A surface that mixes lysines, carboxylates and exposed hydrophobic side chains asks a binder to repay the cost of displacing water while fitting the nonpolar patches in between. The site here lies on a sterol carrier protein from Bacillales, and the binder is an antibody Fv.

Target: MTVKETIMTVVDKMNKDPEGIQGMNTVYQFDIYGVGNHQLHLKNDSAEYLEEEASEANCIIQMSEENFVKLLEGNLNPTTAFMTGKLKVKGDLSLAIKLQNLLDRYR

Starting design: VH: QVQLVQSGAEVKKPGASVKVSCKASGYTSKINDVNWVRQAPGQGLEWMGEIQWNNGFTYYDEKFQGRVTMTRDTSISTAYMELSRLRSDDTAVYYCARETYKSPNTFAYWGQGTTVTVSS VL: DIQMTQSPSFLSASVGDRVTITCRASQSDDNRLAWYQQKPEKAPKRLIYKLTKLSSGVPSRFSGSGSGTEFTLTISSLQPEDFATYYCQQGGLGTATFGQGTKLEIK

Residues are numbered sequentially along each chain, not by an antibody scheme. Every structure is modelled, and every binding outcome is a prediction drawn from it, not a measurement.

Trial 1 makes light-chain R32Y in CDR-L1, where the arginine forms a salt bridge with target Asp31. Predicted binding improves, and this variant becomes the running best. The tyrosine rests against Asp31 and hydrogen-bonds to both it and target Gln29, while the pose shifts. A ring with a polar tip probably helps by combining packing with hydrogen bonding.

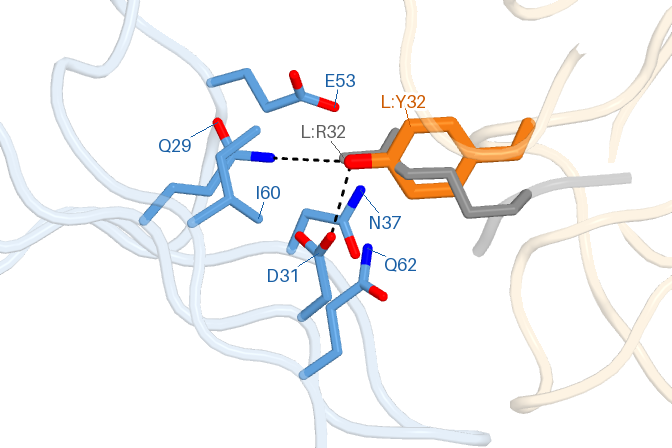
Light-chain R32Y near target Gln29 and Asp31, with the old side chain gray, the new one orange and target residues blue. Each close-up shows one of several predicted models, with close polar atoms joined by dashes; the text goes by what most predictions agree on, which may be fewer bonds.

Trial 2 combines heavy-chain D33W/Y101H with light-chain K50N. The old residues respectively pair with target Lys90, lie against Gly91 and pair with Glu53. For this variant, computed affinity declines sharply. The complex cannot be placed reliably, so removal of the salt bridges is only a plausible cause.

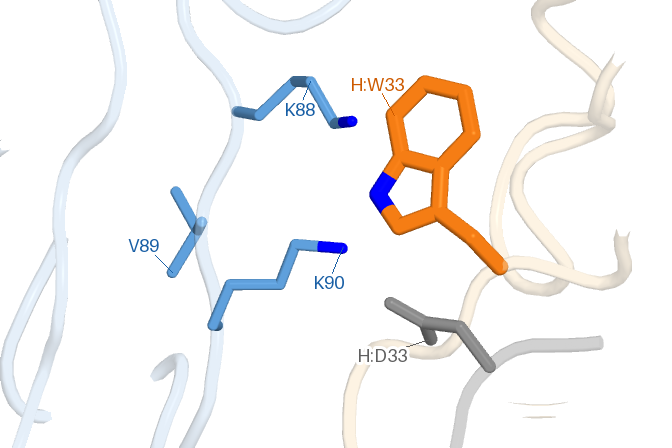
Heavy-chain D33W near target Lys88, Val89 and Lys90.

Trial 3 makes heavy-chain D33N alone, at the CDR-H1 aspartate paired with target Lys90. Modelled binding comes out far weaker than for the running best. The asparagine only grazes Lys90, and heavy-chain Glu50 also loses its bridge to that lysine. Since the amide is nearly the size of the acid, the charge seems to be what matters.

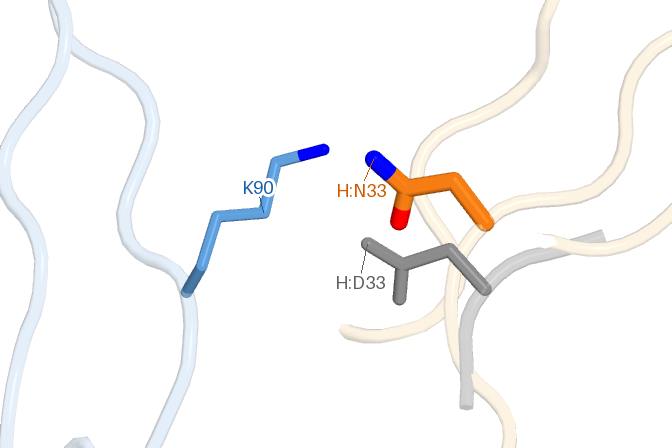
Heavy-chain D33N beside target Lys90.

Trial 4 makes light-chain Y32M, replacing the hydrogen-bond partner of target Gln29 and Asp31. Predicted binding worsens. In a shifted pose, methionine still lies against Asp31 but makes neither bond, suggesting that nonpolar contact alone serves this polar spot less well.

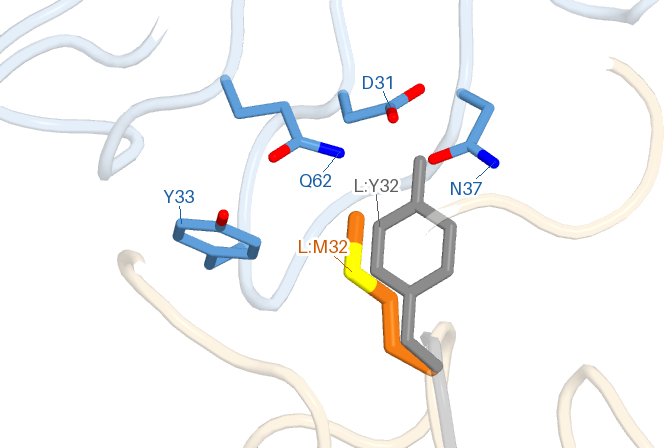
Light-chain Y32M near target Asp31 and Tyr33, with the old binder overlaid on the new pose.

Trial 5 joins heavy-chain Y59I to light-chain Y32F/L93I. Heavy-chain Tyr59 covers target Gly85 and Lys88, while the light-chain pair meets target Gln29, Asp31 and Tyr33. Expected affinity declines steeply. The pose moves, and light-chain Ile93 gains neighbours, but heavy-chain Ile59 hardly reaches Lys88 and the phenylalanine lacks the hydrogen-bonding hydroxyl. Losing either tyrosine could be costly.

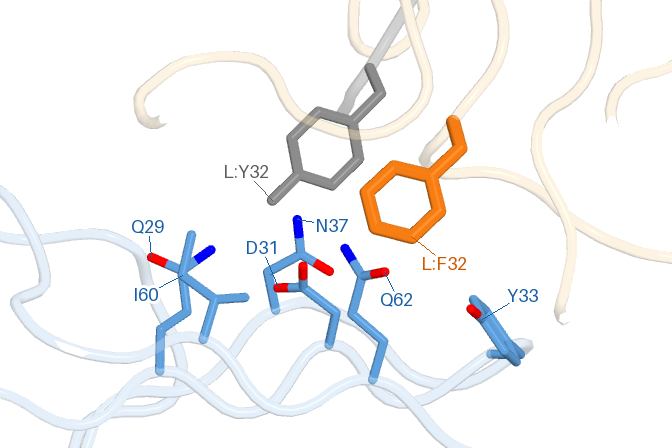
Light-chain Y32F near target Gln29, Asp31 and Tyr33.

Trial 6 takes heavy-chain Y59H with light-chain N31R/Y32N, changing the same two tyrosines and an asparagine that skims target Asn37 and Glu53. Computed binding comes out much weaker than for the running best. The arginine settles against Asn37, but the histidine finds no lasting partner and the new asparagine scarcely meets target Asp31. The smaller side chains may lack the reach of tyrosine.

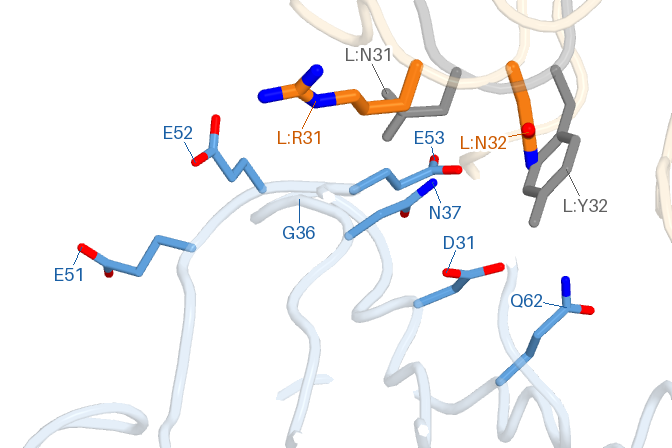
Light-chain N31R/Y32N near target Asp31, Asn37 and Glu53.

Trial 7 combines heavy-chain Y59L, at the contact with target Gly85 and Lys88, with light-chain N31D/K50Y, at the glancing contact with target Asn37 and the bridge to Glu53. Predicted binding worsens greatly. The Fv adopts a different pose, with the aspartate against target Tyr33, the new tyrosine hydrogen-bonded to Asn37 and the leucine disengaged. The rearrangement obscures each mutation's share.

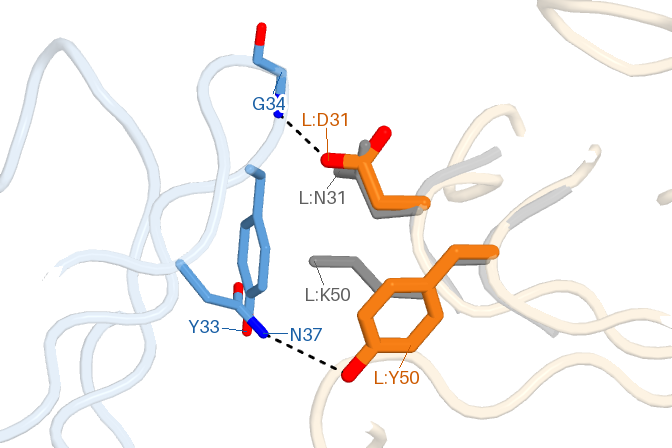
Light-chain N31D/K50Y near target Tyr33 and Asn37, with the old binder overlaid on the new pose.

Trial 8 makes heavy-chain Q52D/Y101W and light-chain Y32K. The glutamine brushes target Phe82 and Lys88 through Lys90, heavy-chain Tyr101 meets target Gly91, and light-chain Tyr32 bonds to target Gln29 and Asp31. Modelled affinity improves, and all three mutations carry forward. The aspartate bridges to Lys88, as heavy-chain Asp33 now does too, the tryptophan spans target Gly91 and Asp92, and the lysine pairs with Asp31. Charge pairing and a broader ring may both contribute.

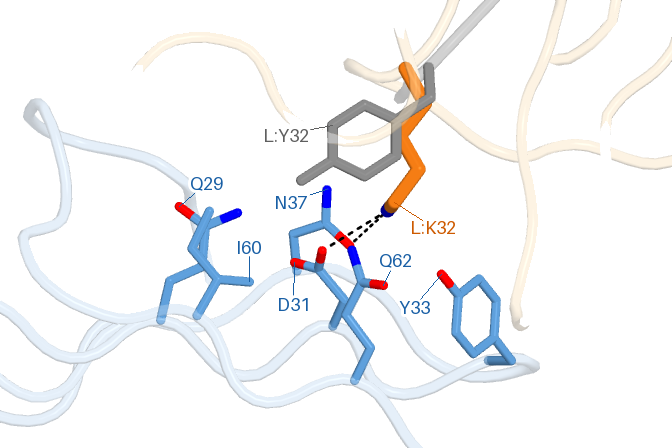
Light-chain Y32K near target Asp31 and Tyr33.

Trial 9 brings heavy-chain D52K/P104L together with light-chain D29E. The old residues respectively pair with target Lys88, sit against Ile60 and Lys90, and graze Tyr33. Binding is predicted to be far weaker than for the running best. Leucine keeps the proline's partners and glutamate engages target Tyr33 and Gly34, but the new lysine lands near Lys90, making repulsion a likely contributor.

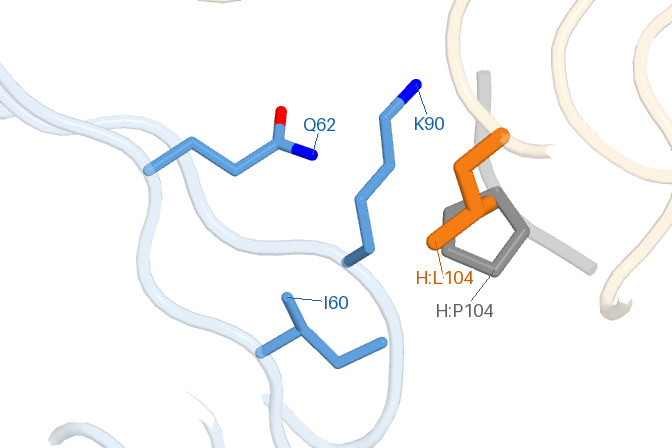
Heavy-chain P104L near target Ile60, Gln62 and Lys90.

Trial 10 makes heavy-chain W101R/P104T and light-chain K32R. The two CDR-H3 residues cover target Ile60 and Lys90 through Asp92, and the lysine pairs with target Asp31. Computed binding worsens markedly. Heavy-chain Arg101 bridges to target Glu56, and both other replacements bond to Asp31. However, the pose shifts and heavy-chain Asp33 and Asp52 release target Lys88, so the new pairings may come at the expense of overall fit.

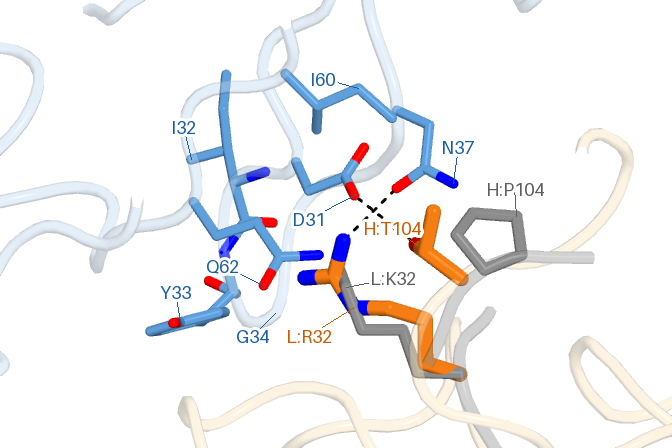
Light-chain K32R and heavy-chain P104T near target Asp31 and Ile60, with the old binder overlaid on the new pose.

Trial 11 makes heavy-chain D52Y in CDR-H2, replacing a partner of target Lys88. Predicted affinity declines. The tyrosine contacts target Phe82 and bonds to the Val89 backbone, but heavy-chain Asn54 leaves target Leu93 and heavy-chain Asn55 loses its bond to the Phe82 backbone. Disturbing the loop, along with removing the charge, may outweigh the gains.

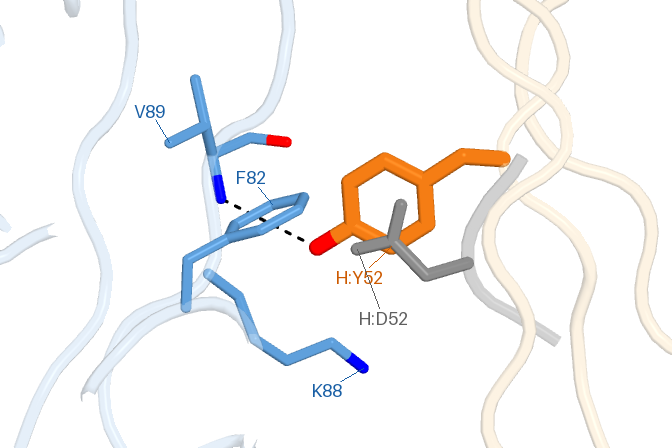
Heavy-chain D52Y near target Phe82, Lys88 and Val89.

Trial 12 makes heavy-chain D33N/F57W/E99G. Both acids pair with target Lys90, the aspartate also with Lys88, and the phenylalanine rests on target Thr84 and Gly85. Modelled binding comes out far weaker than for the running best. The pose slides, the tryptophan meets target Phe82, and neither asparagine nor glycine can form a salt bridge. Stripping charge from around Lys90 is a likely cause, consistent with trial 3.

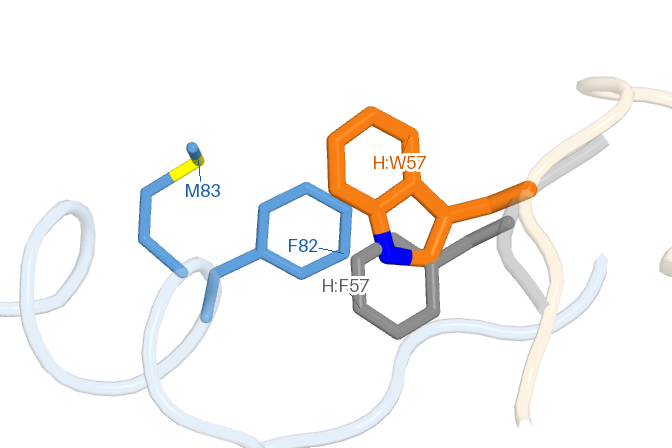
Heavy-chain F57W near target Phe82 and Met83, with the old binder overlaid on the new pose.

Trial 13 joins heavy-chain E99D/W101R to light-chain K32R, at the contacts with target Lys90, Gly91 and Asp92, and Asp31. Expected binding worsens substantially. The two conservative replacements keep their salt bridges, while heavy-chain Arg101 again reaches target Glu56 in a shifted pose. It may pull the Fv out of register, although trials 10 and 13 also share K32R.

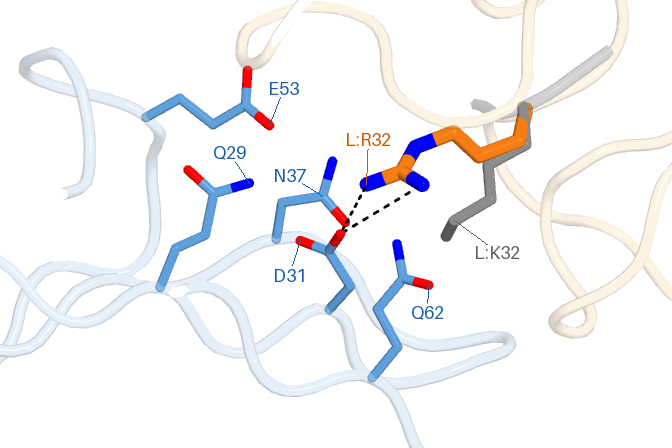
Light-chain K32R near target Gln29 and Asp31, with the old binder overlaid on the new pose.

Trial 14 makes heavy-chain W101E, where the indole lies across target Gly91 and Asp92. Computed affinity declines. Glutamate retains only the Gly91 contact, and heavy-chain Glu50 loses its bridge to target Lys90. A smaller, negative side chain probably makes a poor cover for a loop that carries its own aspartate.

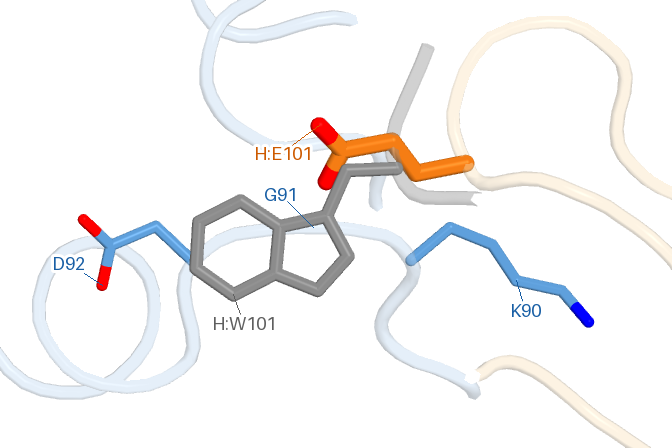
Heavy-chain W101E near target Lys90, Gly91 and Asp92.

Trial 15 makes light-chain G94F in CDR-L3, where glycine just skims target Lys88. Predicted binding comes out stronger than for the running best, and the mutation is kept. The phenylalanine only brushes target Gly85 and Lys88. The backbone of light-chain Leu93 gains a hydrogen bond to Lys88, while heavy-chain Asp33 and Asp52 lose their bridges to it. These contacts do not clearly explain the gain.

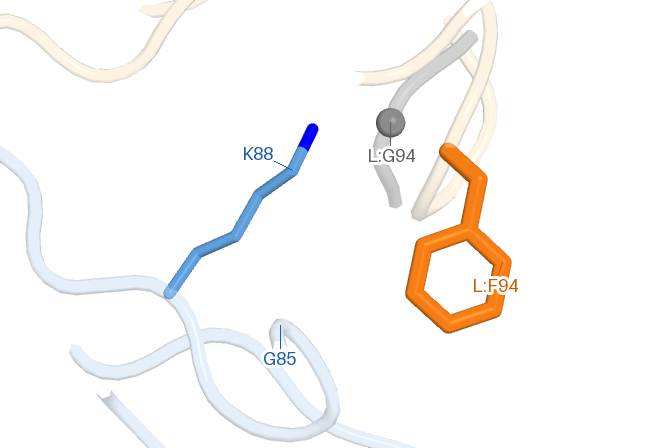
Light-chain G94F near target Gly85 and Lys88.

Trial 16 makes heavy-chain D33S/D52Q/W101Y. The old residues respectively pair with target Lys90, graze Phe82, and cover Gly91 and Asp92. Modelled binding worsens. The pose shifts, with the tyrosine moving to target Ser55 and Glu56. Glutamine contacts Lys90, but serine hardly does and heavy-chain Glu50 loses its bridge there, again suggesting a cost to leaving this lysine short of acidic partners.

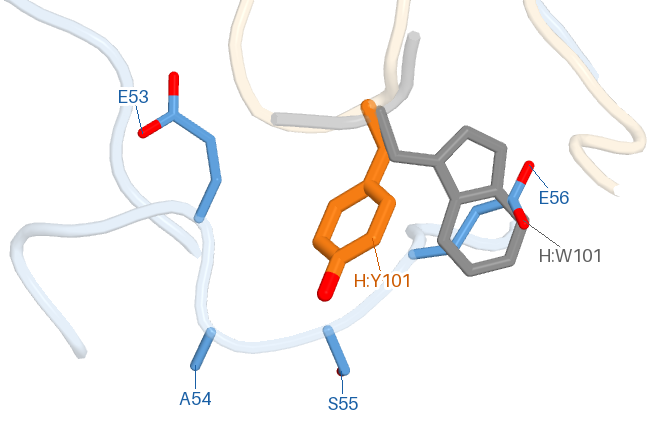
Heavy-chain W101Y near target Ser55 and Glu56, with the old binder overlaid on the new pose.

The best design overall comes from trial 15 and is predicted to bind far better than the start, with a confidently modelled interface. It carries heavy-chain Q52D/Y101W and light-chain R32K/G94F.

Final design: VH: QVQLVQSGAEVKKPGASVKVSCKASGYTSKINDVNWVRQAPGQGLEWMGEIDWNNGFTYYDEKFQGRVTMTRDTSISTAYMELSRLRSDDTAVYYCARETWKSPNTFAYWGQGTTVTVSS VL: DIQMTQSPSFLSASVGDRVTITCRASQSDDNKLAWYQQKPEKAPKRLIYKLTKLSSGVPSRFSGSGSGTEFTLTISSLQPEDFATYYCQQGGLFTATFGQGTKLEIK

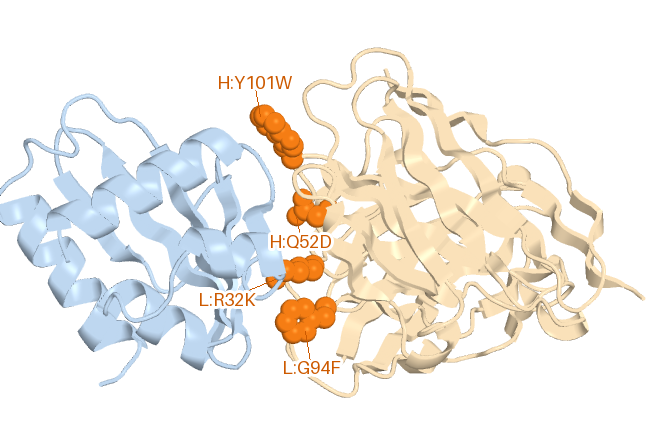
The final complex, with the target pale blue, the binder pale orange and side chains that differ from the start as orange spheres.

The predictions favor a cluster of acids around target Lys90, supplied by heavy-chain Asp33, Glu50 and Glu99, with the clearest evidence for Asp33. Around it they favor aromatic cover for the target's loops: heavy-chain Phe57 and Tyr59 near target Gly85, and heavy-chain Trp101 over target Gly91 and Asp92. Light-chain position 32 suits a long side chain that bonds to target Asp31, such as tyrosine or lysine. That lysine and heavy-chain Asp52 enter only as part of a group, whereas light-chain Phe94 helps as a single mutation, for uncertain reasons.

The predictions disfavor neutralizing heavy-chain Asp33 or adding a bulky ring at heavy-chain position 52. On the less direct evidence of combined mutations, they also argue against lysine there, smaller residues in place of heavy-chain Tyr59, and arginine at heavy-chain position 101, whose new salt bridge comes with a displaced interface.